# Sequential mutation of a two-helix minibinder against an HscB homolog

The target is the co-chaperone protein HscB homolog from Magnetococcaceae, whose sequence here may be one domain of the full protein.

Target sequence: MGDAPFCPTCNAIQPPNPKQDHFDFLGLPRGYEVDVAALESAGREWQQKLHPDRFAAKSATERRFSLEQATRLNDAMQALKDPLRRAEYLLSQSGVSRGEGTGSGAQDPMFLMEVMELREALSEVDMDADDAMDRLDSLRDQVEQHADAEVEALRSAFADMASPDVEAASVHADRLRYHQRFLEEVDRMEEQLF

Starting binder sequence: HRRLLRRLRRIFDRVEDAFNRLHRELVRAARAAAEEAEPARRRGDPDGERYAEELEDRFIELAYALYYAFYDFQERYYAAEAALR

Predicted structure:
Amino acid sequence: MGDAPFCPTCNAIQPPNPKQDHFDFLGLPRGYEVDVAALESAGREWQQKLHPDRFAAKSATERRFSLEQATRLNDAMQALKDPLRRAEYLLSQSGVSRGEGTGSGAQDPMFLMEVMELREALSEVDMDADDAMDRLDSLRDQVEQHADAEVEALRSAFADMASPDVEAASVHADRLRYHQRFLEEVDRMEEQLF
Amino acid sequence: HRRLLRRLRRIFDRVEDAFNRLHRELVRAARAAAEEAEPARRRGDPDGERYAEELEDRFIELAYALYYAFYDFQERYYAAEAALR
């Protein structure tokens, strides 16, 4: 009863149920592999149903509920459209808390060496040189390849949702988070050159 | 060109992130204002109750204004992205 955004009897807007799963709310199959076209279609459908024009003559309470449902929609879309956030969402549902610190995956000596080499290469980019942007592009491409490999590993870790490999998923999520943070640094440096 | 398309997407992502954060804050403020009306009524404070209801309405109006602006921006971004593929 409390899961429907609109009452099935009177069609009145309801407050969001904070315990409703994002996949269930969007009408999508639960899993790591998400059909992006289906995700975007569900999002647009809800955006239309929650459009402010539909609530212009409603009470303040009903208008607030529509905005609370829009917030839940935004949260669900953000959680599922990004490969890292999607993995973190699924891990949180399995009882795994994801802190800001490094996890076990970040402690692997092979990964730490890779990280050190990438950090050194980034620090060596001469931001005054004519080829600075090209060097940043090269590092970006290299790290995107690493990030793509982590996404593939996450797909494998969640291949059986009845029995996901939570340990592997945690490791690969940690590594993907590092690569995304590295790419944010590259973005920030690229902006200095514009 | 690849770098310019990447820059456009980055601008959109920043606008979207800011919208999501600000929209959530406005909705939280509207809810907090709504929750103050009942205590004011129970203590016999009709001015306080009316103030809480007016404040809720103002936060709702701001949240709607932000919603309209963002979704108009989003539609224009998607049209631009599609045209450049």
């Amino acid at each position: 009863m409390g899961d429907a955004p609109f009452c099935p009897t009177c069609n009145a807007i309801q407050p969001p149920n904070p315990k409703q799963d994002h996949f269930d709310f969007l009408g999508l199959p639960r899993g790591y592999e998400v059909d992006v076209a289906a995700l975007e279609s569900a999002g647009r459908e809800w955006q239309q149903k929650l459009h402010p024009d539909r609530f212009a003559a409603k009470s303040a309470t009903e208008r607030r509920f529509s905005l609370e449902q829009a917030t839940r929609l935004n949260d669900a879309m953000q959680a599922l459209k990004d490969p890292l956030r999607r993995a973190e969402y699924l891990l949180s549902q399995s009882g795994v808390s994801r802190g800001e610190g490094t996890g076990s995956g970040a402690q692997d000596p092979m990964f730490l060496m890779e990280v050190m080499e990438l950090r050194e290469a980034l620090s060596e980019v001469d931001m005054d040189a004519d080829d600075a942007m090209d060097r940043l592009d090269s590092l970006r491409d290299q790290v995107e390849q690493h990030a793509d490999a982590e996404v593939e590993a996450l797909r494998s870790a969640f291949a059986d949702m009845a029995s996901p490999d939570v340990e592997a998923a945690s490791v690969h999520a940690d590594r993907l988070r590092y690569h995304q943070r590295f790419l944010e640094e590259v973005d920030r440096m690229e902006e200095q050159l514009f | 060109h690849r770098r310019l398309l990447r820059r456009l997407r980055r601008i959109f992502d920043r606008v979207e992130d800011a919208f999501n954060r600000l929209h959530r804050e406005l909705v939280r403020a509207a809810r907090a204002a709504a929750e103050e009306a009942e205590p004011a009524r129970r203590r016999g404070d009709p001015d306080g109750e009316r103030y809480a209801e007016e404040l809720e309405d103002r936060f709702i109006e701001l949240a709607y204004a932000l919603y309209y602006a963002f979704y108009d921006f989003q539609e224009r971004y998607y049209a631009a992205e599609a045209a450049l593929r």

All structures and outcomes described below are computed, through predicted complexes judged at the binding interface, and none is measured.

1. Trial 1 makes a single mutation, Tyr64→Met, in helix 2 of the binder. In the starting design, Tyr64 packs against the target's Pro52, Arg63 and Leu67, and its side chain hydrogen-bonds to Ser66 and to the backbone of Arg63. Tyr64→Met is predicted to render the binder about as potent as the running best, which stays as it was. Met64 keeps the three packing contacts and adds Phe55, but both hydrogen bonds go. Nearby, binder Tyr68 loses its contacts with Pro52 and Asp53. A plausible reading is that a flexible, nonpolar side chain makes up in packing for what it loses in polar contact.

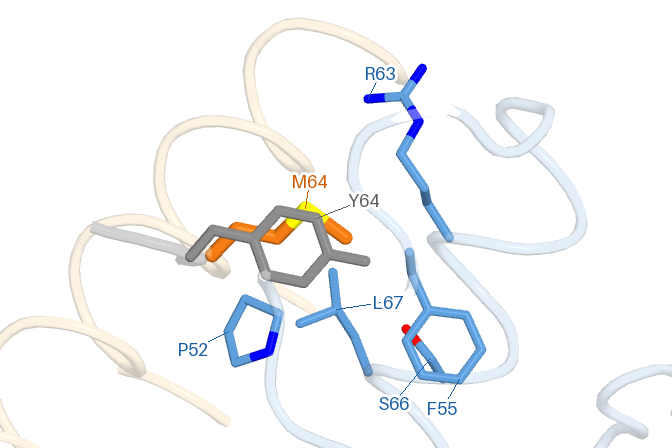
Close-up of Tyr64→Met, with the old side chain in gray, the new one in orange, and the target's Pro52, Phe55, Arg63, Ser66 and Leu67 in blue. Throughout, dashed lines are the polar contacts of just the one model drawn; some don't hold up in repeat predictions, and the text doesn't count them.

2. Trial 2 combines Asn20→Val in helix 1 with Tyr64→Phe in helix 2. Asn20 hydrogen-bonds to the target's Asn74, while Tyr64 has the packing and hydrogen bonds described in Trial 1. Note on this pair: it is predicted to leave affinity for the target much as it is, and the running best does not change. Val20 now packs against Asn74 and Gln78, and Phe64 retains Pro52, Arg63 and Leu67 without the hydrogen bonds. Tyr71 of the binder also loses its contacts with Gln47 and Asn74. It seems likely that the added nonpolar packing offsets the lost polar contacts, though the pair does not show what each mutation does alone.

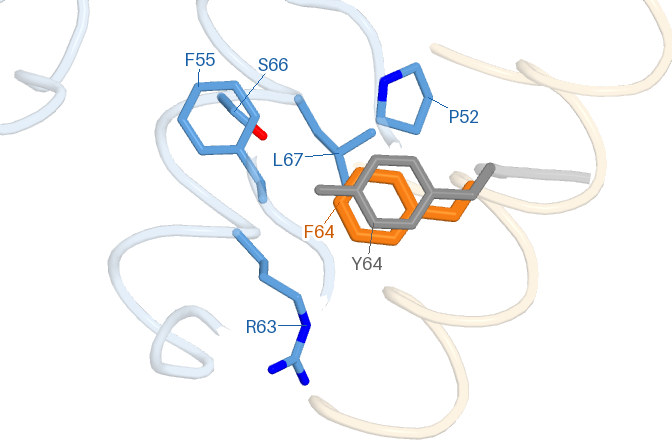
Close-up of Tyr64→Phe, shown with the target's Pro52, Phe55, Arg63, Ser66 and Leu67.

3. Trial 3 changes two neighbours in helix 1, His23→Tyr and Arg24→Tyr. His23 packs against the target's Leu67 and Thr71 and hydrogen-bonds to Thr71 and to the backbone of Leu67. Arg24 packs on Thr71 and forms a salt bridge with Asp75. The annotation for this pair is a prediction of a much worse binder, so neither mutation is kept. Tyr23 holds on to most of the histidine's contacts, losing only the hydrogen bond to Thr71. Tyr24 still packs on Thr71 and hydrogen-bonds to Asn74 and Asp75, but it carries no positive charge. The loss of the charge pair with Asp75 may contribute, although the two mutations are not separated here.

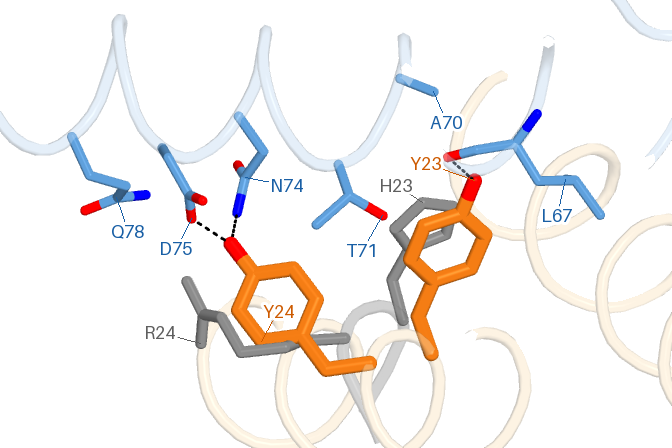
Close-up of His23→Tyr and Arg24→Tyr, shown with the target's Leu67, Ala70, Thr71, Asn74, Asp75 and Gln78.

4. Trial 4 takes Tyr64→Phe by itself, which removes only the hydroxyl group from the side chain that touches Pro52, Arg63, Ser66 and Leu67 of the target. The binder with this mutation is expected to bind the target about as avidly as the running best, which is retained. Phe64 packs on Pro52, Arg63 and Leu67 as the tyrosine does, and the hydrogen bonds to Ser66 and the Arg63 backbone disappear. Tyr67 and Tyr71 of the binder also shift, with Tyr71 gaining His51 as Tyr67 loses it. The hydroxyl therefore appears dispensable at this position, in keeping with the methionine result of Trial 1.

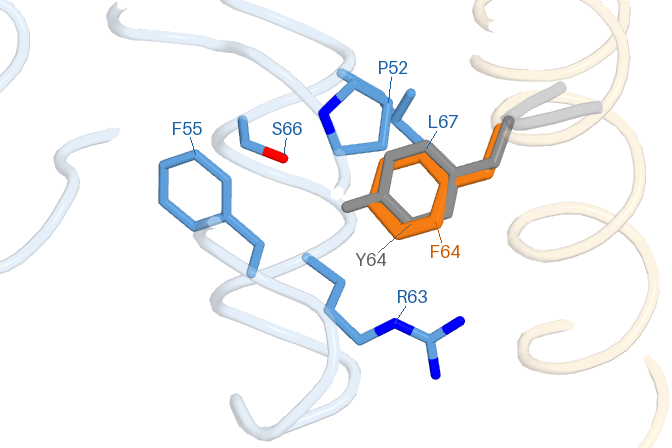
Close-up of Tyr64→Phe as a single mutation, shown with the target's Pro52, Phe55, Arg63, Ser66 and Leu67.

5. Trial 5 introduces four mutations: Ala34→Leu in helix 1, and Glu56→Met, Ala63→Leu and Tyr67→Trp in helix 2. Ala34 makes only slight contact with the target's Arg64, to which Glu56 forms a salt bridge. Ala63 packs on Leu67, and Tyr67 packs on His51, Pro52 and Ala70 while hydrogen-bonding to the Gln47 backbone. With the four together, predicted binding comes out far weaker than for the running best, and all are dropped. Leu34 packs on Arg64, but Met56 has no charge to pair with it. Trp67 moves to Gln47, Leu50 and Ala70, giving up His51, Pro52 and its hydrogen bond. These losses may explain the result, but the set does not reveal which matters most.

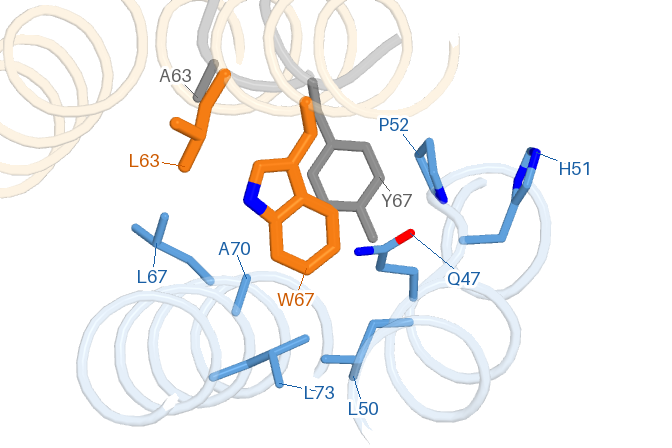
Close-up of Tyr67→Trp and Ala63→Leu, shown with the target's Gln47, Leu50, His51, Pro52, Leu67, Ala70 and Leu73.

6. Trial 6 also brings four mutations: Asn20→Ser and Val27→Arg in helix 1, with Ile60→Met and Tyr64→Ser in helix 2. Before the change, Val27 packs on the target's Leu67 and Glu68, and Ile60 on Ala60, Arg63, Arg64 and Leu67. Asn20 and Tyr64 make the contacts given earlier. The set is predicted to render the binder far less potent than the running best, which stands. Ser20 hydrogen-bonds to Asn74 and Gln78, but Arg27, Met60 and Ser64 are left with only marginal contact. The likeliest cause is the collapse of nonpolar packing around Leu67, to which three of the four positions contribute.

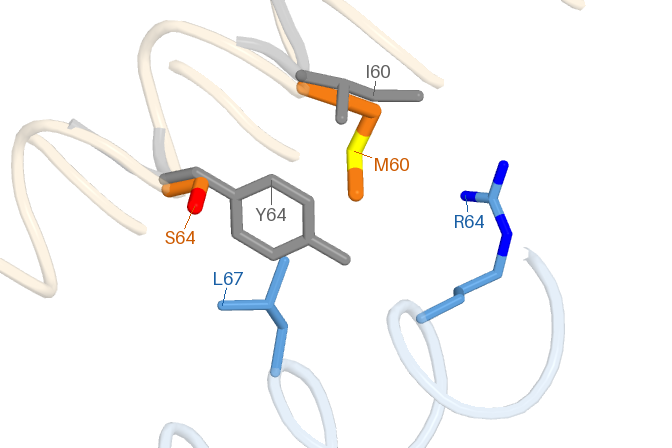
Close-up of Tyr64→Ser and Ile60→Met, with the old binder laid onto the new pose and the target's Arg64 and Leu67 shown.

7. Trial 7 tests Ala63→Leu alone. Ala63 lies in helix 2 and packs on the target's Leu67. Note on Ala63→Leu: it is predicted to leave affinity for the target essentially as it is, and the running best remains in place. Leu63 still packs on Leu67, while neighbouring Tyr64 loses its hydrogen bonds to Ser66 and the Arg63 backbone. A larger nonpolar side chain is evidently tolerated here, with no predicted gain. The sharp decline in Trial 5 is therefore more likely to come from the other mutations in that set, or from their combination.

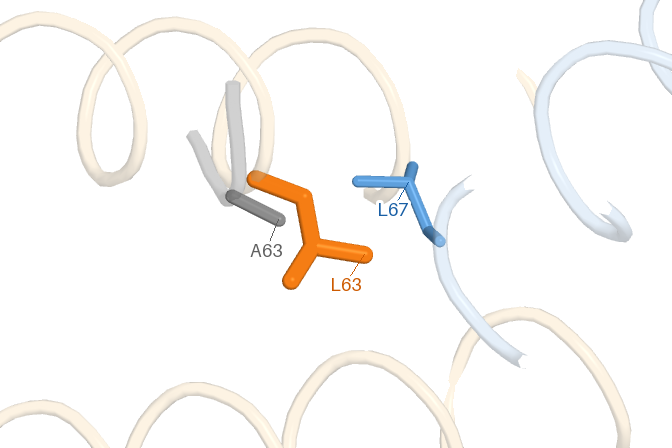
Close-up of Ala63→Leu, shown with the target's Leu67.

8. Trial 8 returns to helix 1 with the single mutation His23→Phe. His23 packs on the target's Leu67 and Thr71, with hydrogen bonds to Thr71 and the Leu67 backbone. The annotation for His23→Phe is probably a better binder, and the mutation is carried forward into the running best. Phe23 packs on Leu67, Ala70 and Thr71 and makes no hydrogen bonds. The inference is that a fully nonpolar ring suits this largely nonpolar patch better than the more polar histidine, enough to outweigh the hydrogen bonds lost.

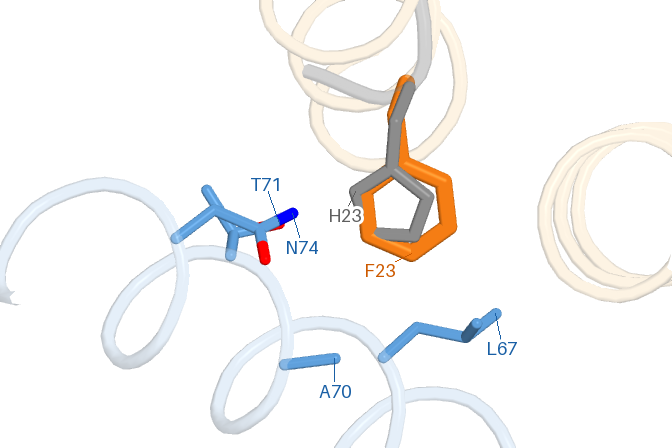
Close-up of His23→Phe, shown with the target's Leu67, Ala70, Thr71 and Asn74.

9. Trial 9 pairs Arg6→Gln in helix 1 with Glu56→Ser in helix 2. Arg6 forms salt bridges with the target's Asp137 and Glu190 and packs on Arg140, despite the like charge there. Glu56 forms a salt bridge with Arg64. The binder with both mutations should, by prediction, bind the target far less avidly than the running best, so neither is adopted. Gln6 and Ser56 have no lasting contact with the target, and Arg10 of the binder loses its salt bridge with Glu191. Removing charged partners at both ends of the interface is a reasonable explanation, though the share of each mutation is unknown.

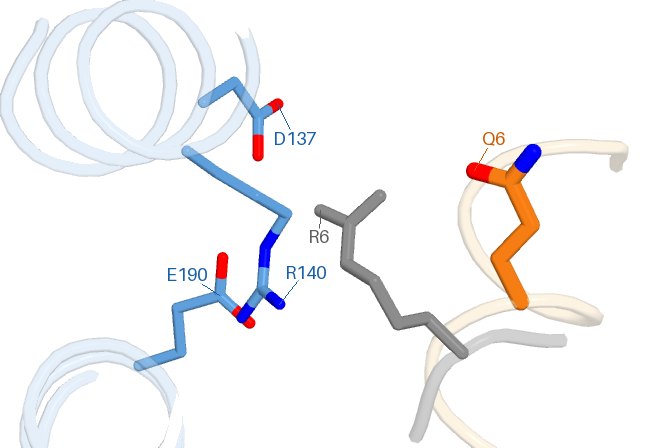
Close-up of Arg6→Gln, shown with the target's Asp137, Arg140 and Glu190.

10. Trial 10 makes two conservative mutations, Phe19→Tyr in helix 1 and Asp57→Glu in helix 2. Phe19 only grazes the target's Asn74, whereas Asp57 forms a salt bridge with Arg63. With the pair in place, predicted binding comes out stronger than for the running best, and both mutations are carried forward. Tyr19 still only grazes Asn74, and Glu57 preserves the salt bridge with Arg63. Small gains in packing appear elsewhere: Asn20 on Asn74, Tyr67 on Ala70 and Tyr71 on His51. The direct contacts of the mutated residues do not explain the improvement, and neither mutation can be credited alone.

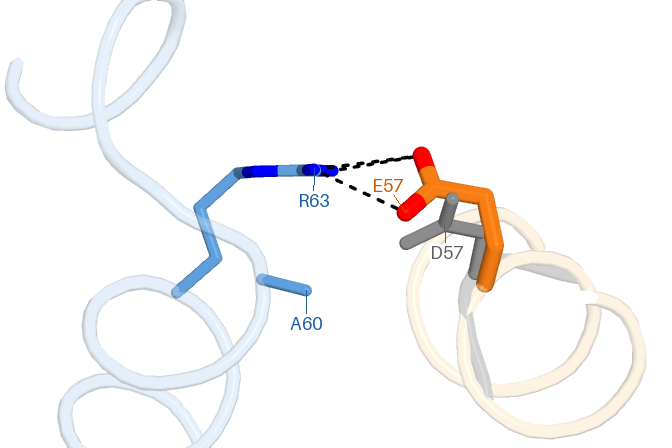
Close-up of Asp57→Glu, shown with the target's Ala60 and Arg63.

11. Trial 11 combines Asp13→Ser in helix 1, Tyr64→Met and Tyr68→Arg in helix 2, and Arg85→Gln at the C-terminus. Asp13 and Arg85 have no steady contact with the target. Tyr64 makes its familiar contacts, and Tyr68 packs on His51, Pro52 and Asp53 and hydrogen-bonds to Asp53. The set may render the binder more potent than the running best, according to the prediction, and all four mutations are carried forward. Met64 keeps Pro52, Arg63 and Leu67, and Arg68 packs on Pro52 and forms a salt bridge with Asp53. Placing a positive charge beside that aspartate may help, but the four contributions remain unseparated.

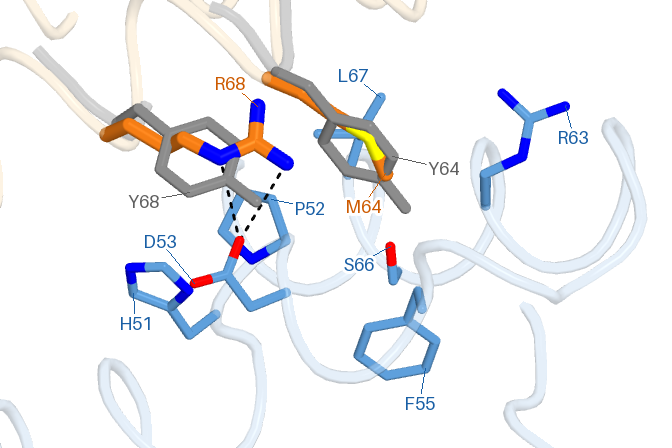
Close-up of Tyr64→Met and Tyr68→Arg, shown with the target's His51, Pro52, Asp53, Phe55, Arg63, Ser66 and Leu67.

12. Trial 12 applies Arg10→Leu and Val27→Phe in helix 1, with Ile60→Val and Met64→Lys in helix 2. Arg10 forms salt bridges with the target's Asp187, Glu190 and Glu191. Val27 packs on Leu67 and Glu68, Ile60 on Ala60, Arg63, Arg64 and Leu67, and Met64 on Pro52, Arg63 and Leu67. Note on this set: it is predicted to weaken affinity for the target severely, and the running best is unchanged. Leu10 keeps only packing on Asp187, Val60 keeps only Leu67, and Lys64 sits near the like-charged Arg63. Phe27 retains the valine's contacts. Lost charge pairing and a misplaced positive charge are both plausible causes.

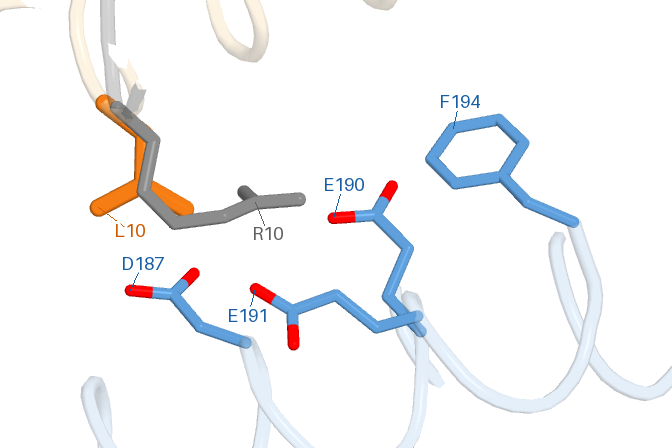
Close-up of Arg10→Leu, shown with the target's Asp187, Glu190, Glu191 and Phe194.

13. Trial 13 isolates Arg24→Lys in helix 1. Arg24 packs on the target's Thr71 and forms a salt bridge with Asp75. The annotation for Arg24→Lys is probably a neutral change, and the running best keeps its arginine. Lys24 reproduces both contacts. The positive charge, rather than the particular group that carries it, is probably what this position needs.

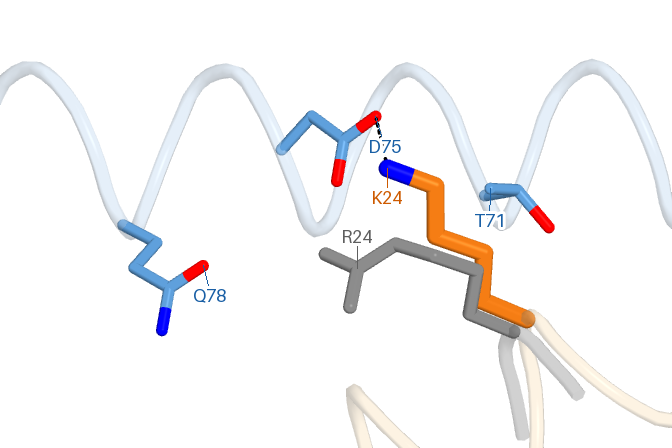
Close-up of Arg24→Lys, shown with the target's Thr71, Asp75 and Gln78.

14. Trial 14 joins Ala30→Lys in helix 1 with Met64→Phe in helix 2. Ala30 barely reaches the target's Arg64, and Met64 packs on Pro52, Arg63 and Leu67. The binder with both mutations is expected to bind the target less avidly than the running best, and neither is kept. Lys30 gains a salt bridge with Glu68, and Phe64 has the same partners as the methionine. Around them, however, Arg24 no longer packs on Thr71, Val27 on Glu68 or Ala34 on Arg64. The new salt bridge evidently does not pay for the whole change, and the contacts do not settle which mutation is responsible.

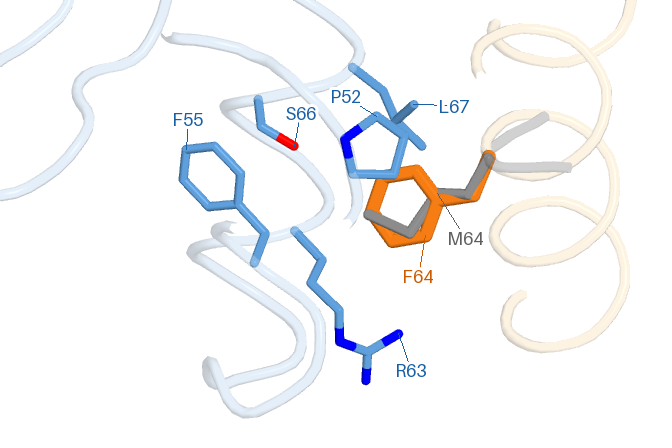
Close-up of Met64→Phe, shown with the target's Pro52, Phe55, Arg63, Ser66 and Leu67.

15. Trial 15 combines Arg24→Lys with Arg31→Asp, both in helix 1. Arg24 contacts the target's Thr71 and Asp75, and Arg31 forms a salt bridge with Glu68. With the two mutations, predicted binding comes out about equal to the running best, which is retained. Lys24 again matches the arginine's contacts. Asp31 exchanges the salt bridge with Glu68 for one with Arg64, although it now lies close to the like-charged Glu68. The new attraction and the new repulsion may roughly cancel.

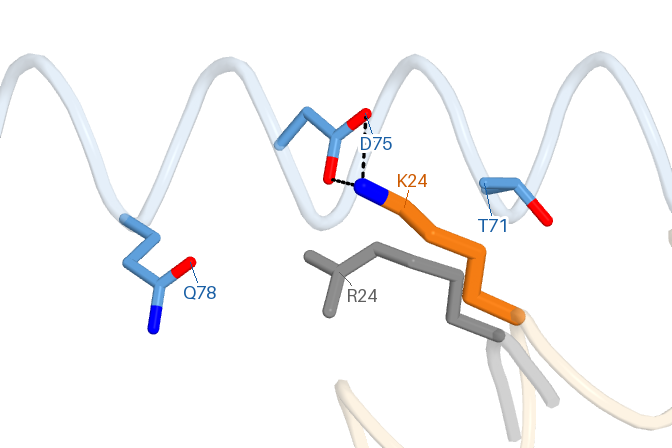
Close-up of Arg24→Lys in the double mutant, shown with the target's Thr71, Asp75 and Gln78.

16. Trial 16 places two phenylalanines in helix 2, Ile60→Phe and Tyr71→Phe. Ile60 packs on the target's Ala60, Arg63, Arg64 and Leu67, and Tyr71 on Gln47, Gln48 and His51. The pair is predicted to render the binder less potent than the running best, and it is set aside. Phe60 keeps Arg64 and Leu67 but loses Ala60 and Arg63, while Phe71 packs on the same three residues as the tyrosine. Val27 of helix 1 also loses Leu67 and Glu68. The bulkier ring at position 60 may fit less well, though the pair does not prove it.

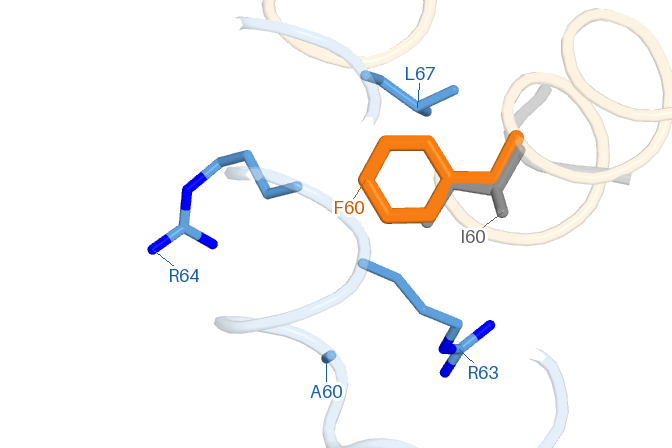
Close-up of Ile60→Phe, shown with the target's Ala60, Arg63, Arg64 and Leu67.

The overall best is the design reached in Trial 11. It carries Asp13→Ser, Phe19→Tyr, His23→Phe, Asp57→Glu, Tyr64→Met, Tyr68→Arg and Arg85→Gln, and it is predicted to bind far better than the starting design.

Final binder sequence: HRRLLRRLRRIFSRVEDAYNRLFRELVRAARAAAEEAEPARRRGDPDGERYAEELEERFIELAMALYRAFYDFQERYYAAEAALQ

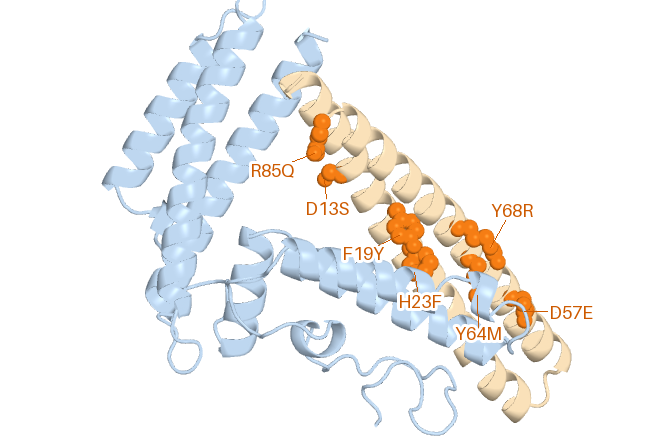
The whole final complex, with the target in pale blue, the binder in pale orange, and the side chains that differ from the start as orange spheres.

What this target wants from a binder, as far as the predictions go, is a nonpolar centre flanked by well-matched charges. At the centre, around the target's Leu67, Ala70 and Thr71, they favor phenylalanine at position 23, the clearest lesson because that mutation is tested alone. Position 64 accepts tyrosine, phenylalanine or methionine, whereas serine and lysine appear only in sets that fare far worse. Isoleucine at 60 is best left alone: methionine, valine and phenylalanine all occur in losing combinations, though none is tested singly. Alanine at 63 can become leucine without predicted gain or harm.

The charges follow the target's surface. Arginines along helix 1, at positions 2, 3, 6, 10 and 14, face its acidic residues from Asp134 to Asp141 and from Asp187 to Glu191. Neutral replacements at 6 and 10 accompany large predicted losses, always with other mutations. Position 24 needs a positive charge near Asp75, and lysine serves as well as arginine. In helix 2, acidic residues at 56 and 57 suit Arg64 and Arg63, and arginine at 68 can pair with Asp53. Position 31 seems more forgiving, since aspartate is tolerated there alongside lysine at 24.

The predictions therefore favor keeping the nonpolar centre intact, matching each charge to its opposite, and avoiding lysine beside Arg63. They also caution that an added salt bridge, such as that of Lys30 with Glu68, does not guarantee a better binder.